A nanobody against a RelE/StbE family toxin

Our target is a bacterial mRNA interferase of the RelE/StbE family, the toxin of a type II toxin-antitoxin system.

The target sequence: MLKIRYSSRFKKDFKAIVKRGYDVKLLEEVLNLLVQEKVLPQKYLDHPLTGNYAGHRECHITPDWLLIYKIEGDILILSLTRTGTHSDLY

The starting nanobody: QVQLVESGGGLVQAGGSLRLSCAASGSISNVVAMGWYRQAPGKERELVAAIVSRGRTYYADSVKGRFTISRDNAKNTVYLQMNSLKPEDTAVYYCNFQERAPGGPPGYYDEYWGKGTPVTVSS

The two are predicted to dock like this:
């Protein structure tokens, strides 16, 4: 089971989405699967990223709520990099 | 209540093309995602294509380069253009819409499914 690491920016992102009233349980569902290294169900539209986020993946917690993360399997770490709406992140 | 109506399915020879349409009947005002799924006999339903916020599209690897999802926002309609069809594409195709739930918290969506349209690709 992977250990979760939070970036400083992720912590700020998380506070913002909680303040907006997003349901944290939806994020926890995705994290529970990721820490077990399970394949995410197709509804999460999980995919690799390129460019500045090379080595990262992105999934949709909901259609408009994104999670950018990285699995560092050699050290058993799940790194949470960013979260928020498309407008927040792009 | 919103009902989704698929059309455009049928029997086609391998190498052929079909265009599926799915239109929402009733009042739907804040659609944030549209997609196509398929289910072949004896298999689980699988994602074929999705179009989400700001028009980003996603495709299953098995259909990339052959299928194109598009939408007409004015008509609340999603399309699937299926080219270079193969017998392996034989399935019942379902459309799926997600609408931002009225009065619900952010991140909650109402999900609607069509009844399905059969597609048979013969060799």
């Amino acid at each position: 089971m992977l250990k979760i690491r939070y970036s400083s920016r992720f912590k700020k992102d998380f506070k913002a989405i909680v303040k907006r009233g997003y349901d944290v349980k939806l994020l926890e569902e995705v994290l529970n699967l990721l820490v077990q290294e399970k394949v995410l169900p197709q509804k999460y539209l999980d995919h690799p990223l390129t460019g500045n986020y090379a080595g990262h993946r992105e999934c949709h917690i909901t259609p408009d709520w994104l999670l950018i993360y990285k699995i560092e399997g050699d050290i058993l770490i799940l790194s949470l990099t960013r979260t928020g709406t498309h407008s927040d992140l792009y | 209540q919103v009902q989704l109506v698929e059309s455009g399915g049928g029997l086609v020879q391998a190498g052929g093309s079909l265009r599926l349409s799915c239109a929402a009947s009733g009042s739907i005002s804040n659609v944030v995602a549209m997609g196509w799924y398929r289910q072949a006999p004896g298999k689980e339903r699988e994602l074929v294509a999705a179009i989400v916020s700001r028009g980003r599209t996603y495709y299953a690897d098995s259909v990339k380069g052959r299928f194109t999802i598009s939408r007409d926002n004015a008509k609340n309609t999603v399309y699937l253009q299926m080219n270079s069809l193969k017998p392996e594409d034989t399935a019942v195709y379902y459309c799926n819409f997600q609408e931002r739930a009225p009065g619900g918290p952010p991140g909650y969506y109402d999900e609607y499914w069509g009844k399905g349209t059969p597609v048979t690709v013969s060799s």

The site on the target takes in strand residues Glu58, His60, Thr62 and Leu66, helical residues Arg20, Gln42, Lys43 and His86, and loop residues Gly21, Tyr22, Leu45, His47, Pro63, Asp64 and Tyr90. Numbering runs sequentially along each chain, with no antibody scheme.

All the structures and binding outcomes here come from computation, and none has been measured. We compare each variant with the incumbent, the best design so far. At first that is the starting nanobody, which the model cannot place on the target with confidence.

We begin with phenylalanine in place of the binder's Val32, in CDR1, and asparagine in place of Tyr108, in CDR3. The variant ranks lower. Neither it nor the incumbent has a reliable pose, so contacts cannot tell us why.

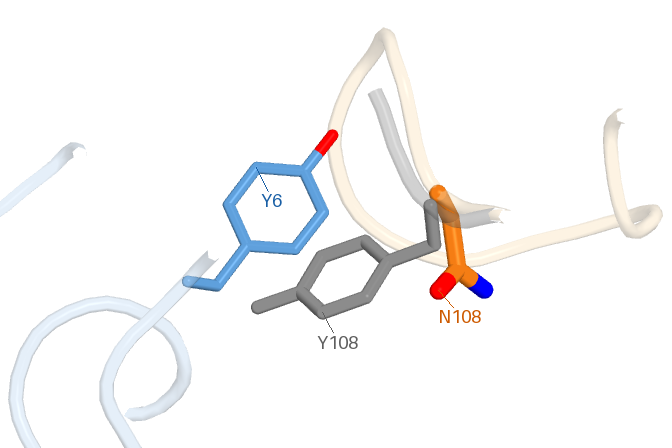
Asn108 near target Tyr6, with the old binder laid onto the new pose; in close-ups the old side chain is gray, the new one orange and target residues blue. Dashes in these pictures mark polar contacts in a single prediction; some don't hold up in repeat predictions, and the text doesn't count them.

With tyrosine in place of Ser53, in the binder's CDR2, computed binding goes down. A small side chain becomes a bulky ring, but the placement is still too uncertain to identify any clash.

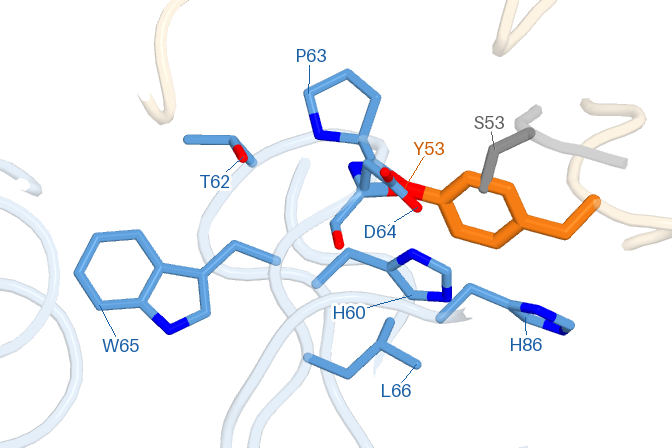
The change from Ser53 to tyrosine, with target His60, Thr62, Pro63, Asp64 and His86.

Now take alanine in place of Val32 and leucine in place of Ala33, both in CDR1, with tyrosine in place of Asp110 in CDR3. The modelled interface improves greatly, and a definite pose appears. Leu33 packs against the target's Pro63, Ala32 grazes Pro63 and Asp64, and Tyr110 finds no lasting partner. Leucine is a natural match for proline's nonpolar ring, and removing an aspartate might ease the approach to Asp64, though we cannot divide the credit. All three mutations go into the new incumbent.

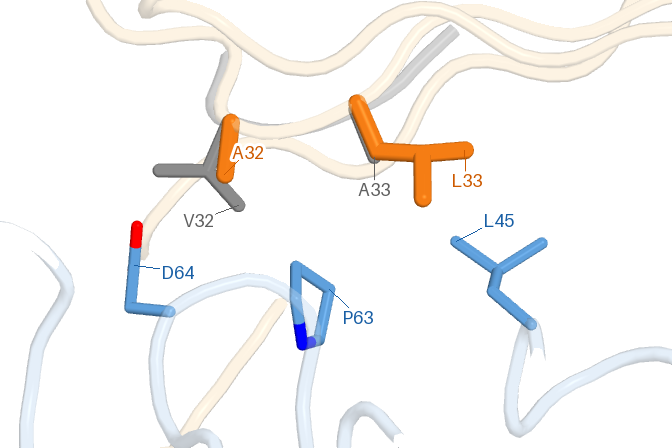
New Ala32 and Leu33, with target Leu45, Pro63 and Asp64.

Phenylalanine in place of Tyr109, in CDR3, sends computed binding sharply down. The tyrosine lies against the target's Thr62, Pro63 and Asp64, hydrogen bonding to Thr62 and to Asp64, including its backbone. Phenylalanine lacks only the hydroxyl, yet the pose becomes unreliable. We can infer that an aromatic ring here benefits from a polar tip.

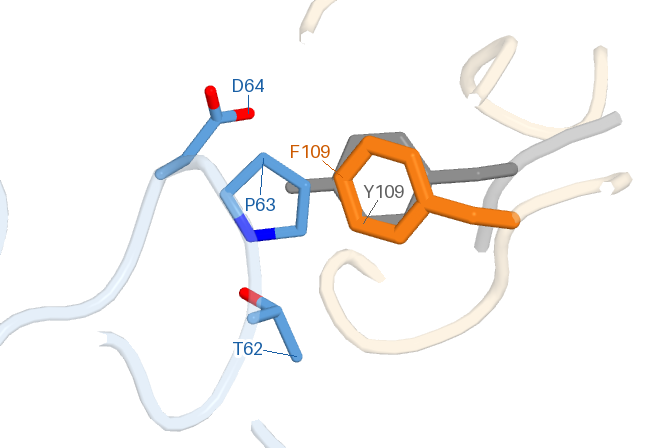
Tyr109 changed to phenylalanine, beside target Thr62, Pro63 and Asp64.

A variant with tyrosine in place of Arg54, in CDR2, and lysine in place of Tyr109 ranks far lower. In the incumbent, Arg54 rests on the target's His86 and hydrogen bonds to Ser87, while Tyr109 covers the Thr62 to Asp64 stretch. Both contacts are disturbed at once, and no dependable pose remains.

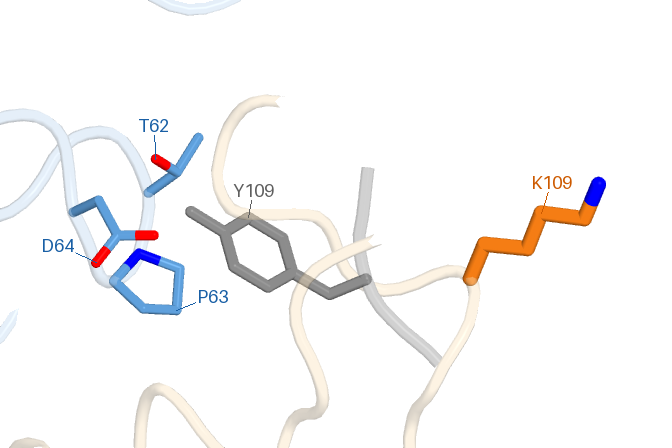
Lysine replacing Tyr109 by target Thr62, Pro63 and Asp64, with the variant laid onto the earlier pose.

Put tyrosine in place of Leu33 and aspartate in place of Tyr58, in CDR2, and the modelled interface deteriorates badly. The binder's Tyr58 spans the target's Leu45, His47 and His60, with a hydrogen bond to His60. Aspartate offers little packing surface and would bring negative charge toward the target's Glu58, while tyrosine may be too large for Leu33's spot on Pro63. With the pose now uncertain, both are conjectures.

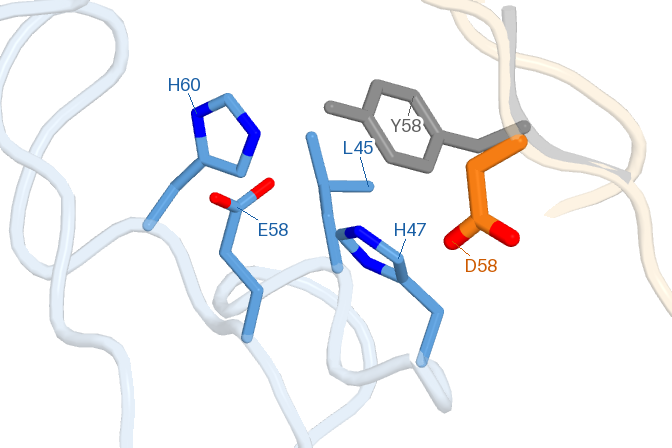
Aspartate replacing binder Tyr58 near target Leu45, His47, Glu58 and His60, overlaid on the earlier pose.

Glycine in place of Tyr58, together with serine in place of Tyr109, takes computed binding a long way down. This strips the rings from the target's His60 patch and its Pro63 loop. The model can no longer settle on a placement, plausibly because so much contact surface is gone.

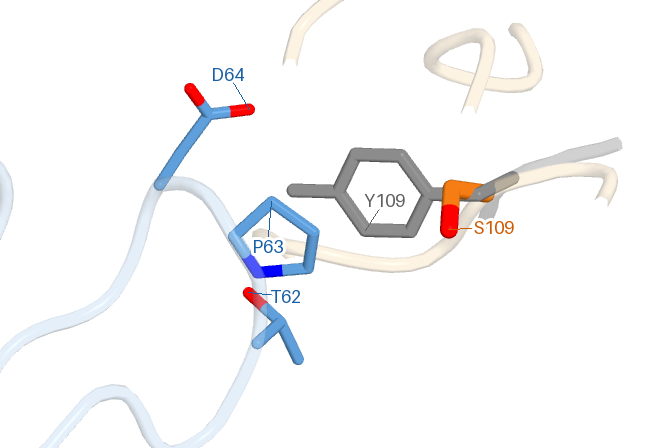
Serine replacing Tyr109 by target Thr62, Pro63 and Asp64, overlaid on the earlier pose.

Next come tyrosine in place of Arg56 and proline in place of Tyr58, both in CDR2, and tryptophan in place of Gly107 in CDR3. The design ranks much lower and loses its defined pose. Arg56 normally makes a salt bridge with the target's Glu58 and a hydrogen bond to His47, and tyrosine has no charge for that bridge. Proline gives up Tyr58's broad ring, and tryptophan adds bulk where Gly107 just brushes the target's Thr62. Any of these could be responsible.

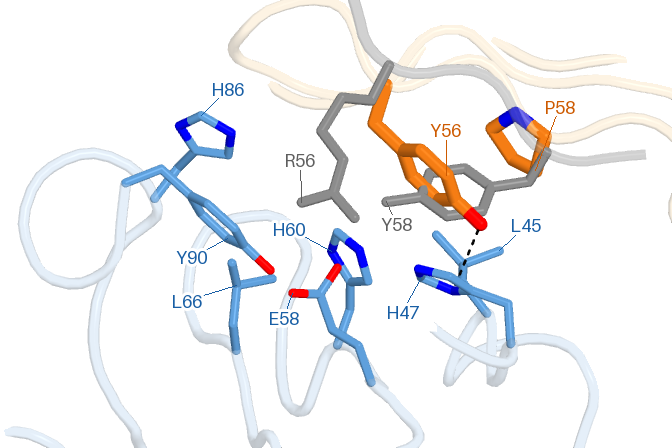
New Tyr56 and Pro58, with target Leu45, His47, Glu58 and His60.

With threonine in place of Ala50, tyrosine in place of Arg56 and proline in place of Gln98, the modelled interface deteriorates severely. Ala50, in CDR2, only skims the target's Leu45, and Gln98, in CDR3, sits against Pro63. The charge that pairs with Glu58 is removed again, but proline could also distort CDR3, and without a trustworthy pose we cannot separate the causes.

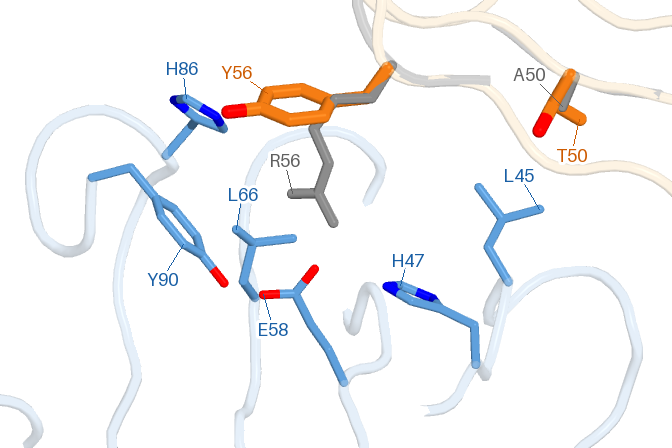
New Thr50 and Tyr56 near target Leu45, His47 and Glu58, overlaid on the earlier pose.

Computed binding drops steeply with valine in place of Leu33, threonine in place of Tyr58 and lysine in place of Arg100. Lysine keeps the charge that Arg100, in CDR3, uses for a salt bridge to the target's Asp64. Valine and threonine, however, are shorter than the residues they replace and may fall short of Pro63 and the His60 patch. No firm pose emerges to confirm this.

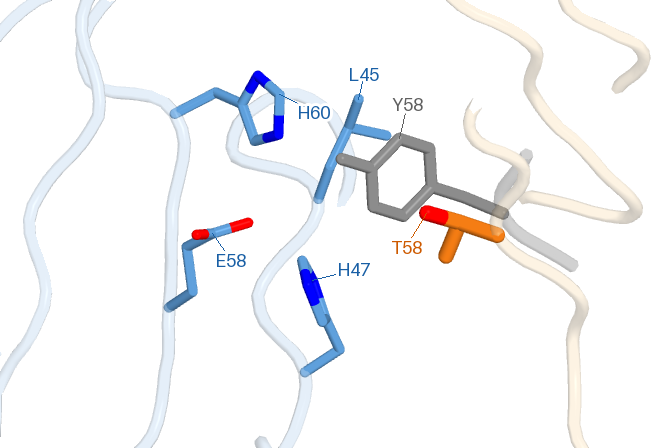
Threonine replacing binder Tyr58, with target Leu45, His47, Glu58 and His60.

Lysine in place of Tyr109, this time alone, ranks far lower. The tyrosine's packing and hydrogen bonding along Thr62 to Asp64 give way to an uncertain placement. A positive charge might seem a good partner for the target's Asp64, but it appears to be a poor substitute for a side chain that covers Pro63.

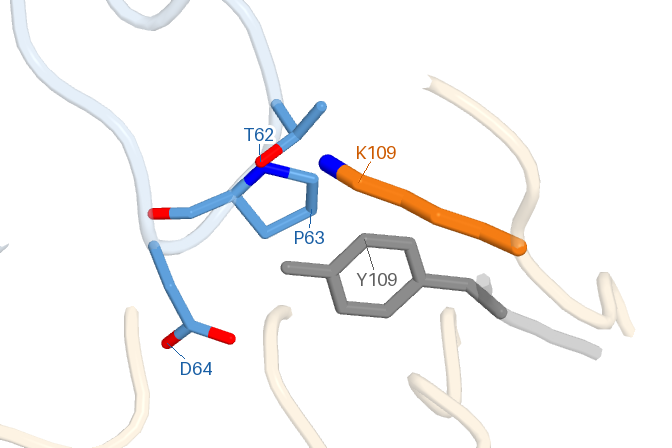
Lys109 by target Thr62, Pro63 and Asp64, overlaid on the earlier pose.

For tyrosine in place of Arg100, computed binding goes down heavily. The neutral ring cannot form arginine's salt bridge with the target's Asp64, and confidence in the pose disappears. Since this is the only mutation, it suggests that the charge pair helps anchor the binder.

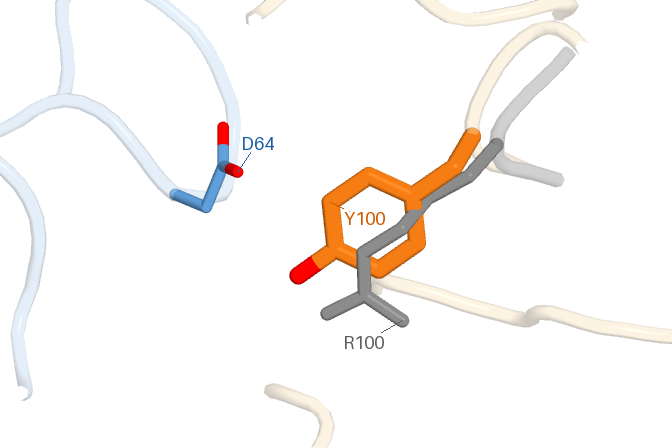
Arg100 changed to tyrosine, beside target Asp64.

Now we have lysine in place of Arg54, asparagine in place of Pro105 and glutamine in place of Pro106. The modelled interface deteriorates markedly, leaving no reliable pose. In the incumbent's CDR3, Pro106 nestles against the target's Gly21 and Tyr22, and Pro105 lightly meets Gly21. Flexible polar residues may loosen this loop, although the change opposite His86 could contribute too.

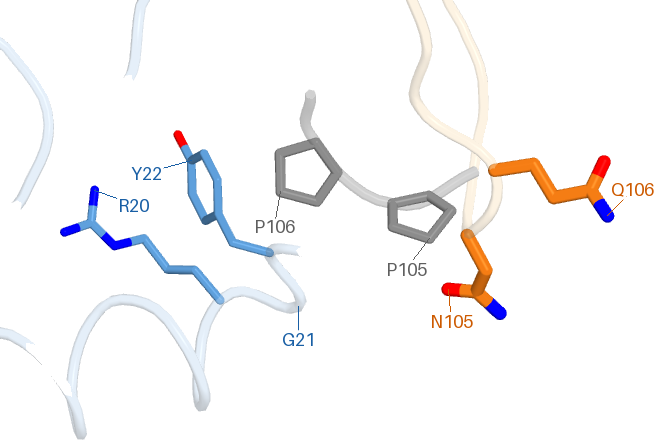
New Asn105 and Gln106 near target Arg20, Gly21 and Tyr22, overlaid on the earlier pose.

With isoleucine in place of Arg54, computed binding goes up. The hydrogen bond to the target's Ser87 is lost, while packing on His86 remains. A compact nonpolar side chain may cover the histidine ring at less cost than a long, flexible, charged one. Ile54 joins the incumbent.

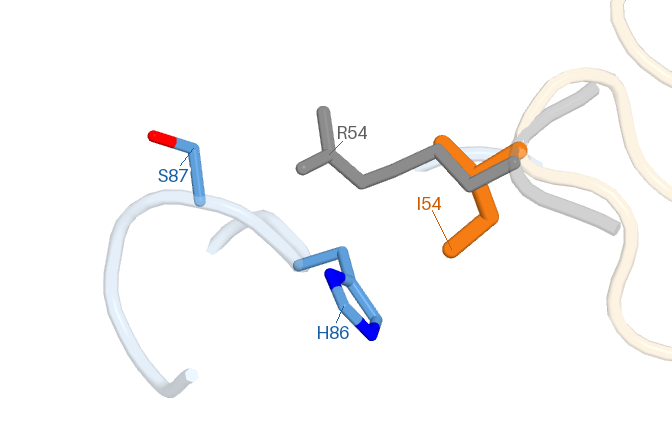
Arg54 changed to isoleucine, with target His86 and Ser87.

The combination of phenylalanine in place of Tyr58, lysine in place of Arg100 and serine in place of Tyr109 ranks lower. Phe58 still packs on the target's Leu45, His47 and His60 but makes no hydrogen bond to His60. Lys100 preserves the salt bridge to Asp64, and Ser109 has no stable contact. The binder's Tyr108 now reaches the target's Asp23 and Leu26, apparently without making up for the losses.

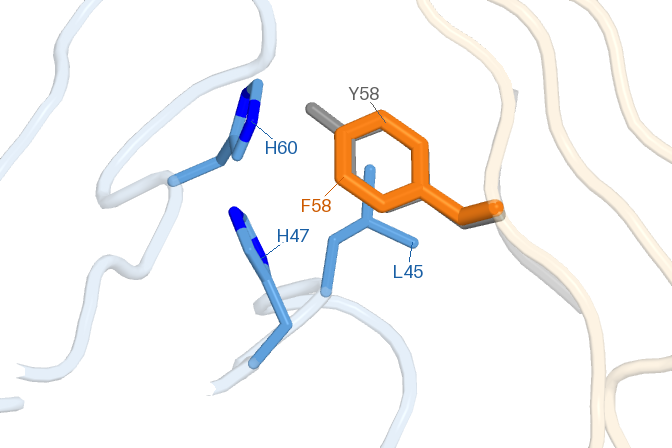
Phenylalanine replacing binder Tyr58, with target Leu45, His47 and His60.

Phenylalanine in place of Tyr109, now alongside Ile54, makes the modelled interface deteriorate. This time the pose holds, and the ring lies against the target's Thr62, Pro63 and Asp64 without the tyrosine's hydrogen bonds. The likely cost is keeping a large ring against polar groups that it cannot satisfy.

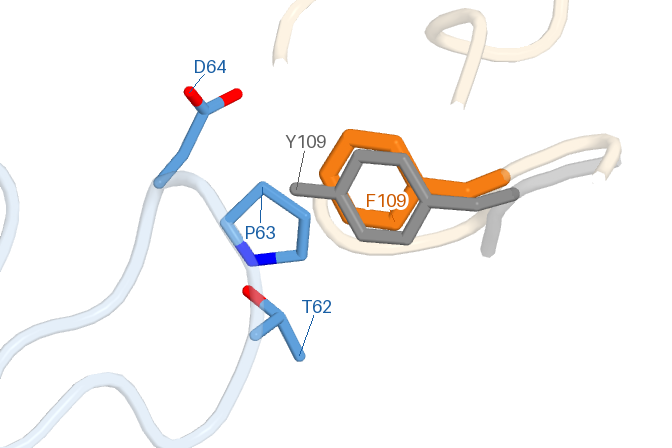
Phe109 replacing tyrosine, with target Thr62, Pro63 and Asp64.

With lysine in place of Tyr108 and leucine in place of Tyr109, the variant ranks higher. Position 108 has no persistent target contact before or after. Leu109 packs only on the target's Pro63, giving up the hydrogen bonds to Thr62 and Asp64, so the contacts do not explain the gain. Perhaps leucine fits the proline without covering its polar neighbours, or perhaps Lys108 helps indirectly. Both mutations are carried forward.

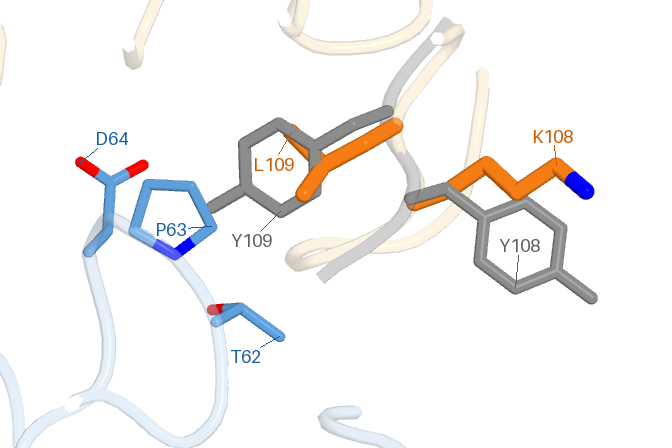
New Lys108 and Leu109, with target Thr62, Pro63 and Asp64.

Aspartate in place of Ser53 brings computed binding far down. Serine only grazes the target's Asp64, whereas aspartate sets a negative charge close to it, and repulsion is the likely explanation. The binder's Gln98 also loses its packing on Pro63, and a new hydrogen bond from Arg56 to the target's His86 does not rescue the variant.

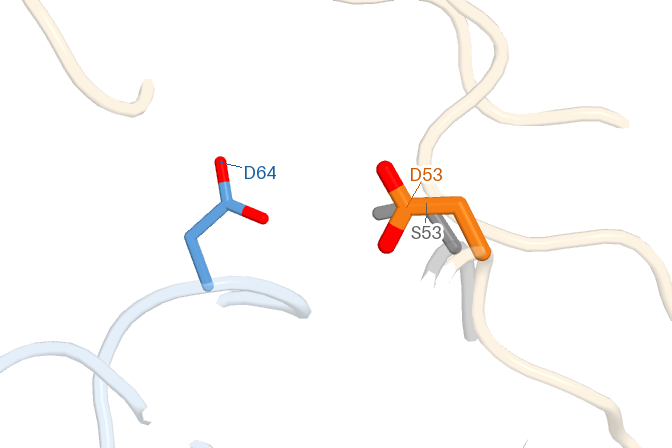
Ser53 changed to aspartate, beside target Asp64.

The best design overall therefore carries Ala32, Leu33, Ile54, Lys108, Leu109 and Tyr110. It ranks far higher than the start and has a confidently predicted interface.

Its sequence: QVQLVESGGGLVQAGGSLRLSCAASGSISNVALMGWYRQAPGKERELVAAIVSIGRTYYADSVKGRFTISRDNAKNTVYLQMNSLKPEDTAVYYCNFQERAPGGPPGKLYEYWGKGTPVTVSS

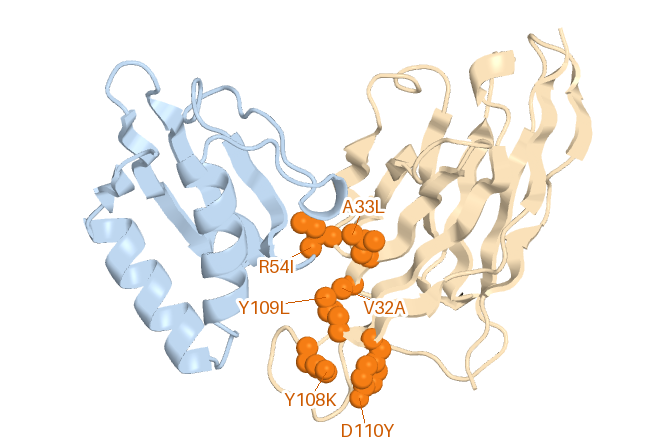
The final complex, with the target pale blue, the binder pale orange and side chains that differ from the start as orange spheres.

So what does this target want? The predictions favor close packing around its Pro63, supplied by the binder's Ala32, Leu33, Gln98 and Leu109. They favor a positive side chain at binder position 100 for the target's Asp64, and compact, nonpolar Ile54 against His86. The binder's Arg56 pairs with the target's Glu58, its Tyr58 covers Leu45, His47 and His60, and its Pro106 meets Arg20, Gly21 and Tyr22. These three look worth keeping, though they were only ever changed alongside other residues. The binder's Val52 on His60 and framework Leu47 on Gln42 complete the interface and remain untested.

The predictions argue against negative charge or a bulky ring at binder position 53, and against trading Arg100 for a neutral ring. At position 109 they disfavor lysine and phenylalanine, and prefer either tyrosine with its hydrogen bonds or, better still, leucine accompanied by Lys108.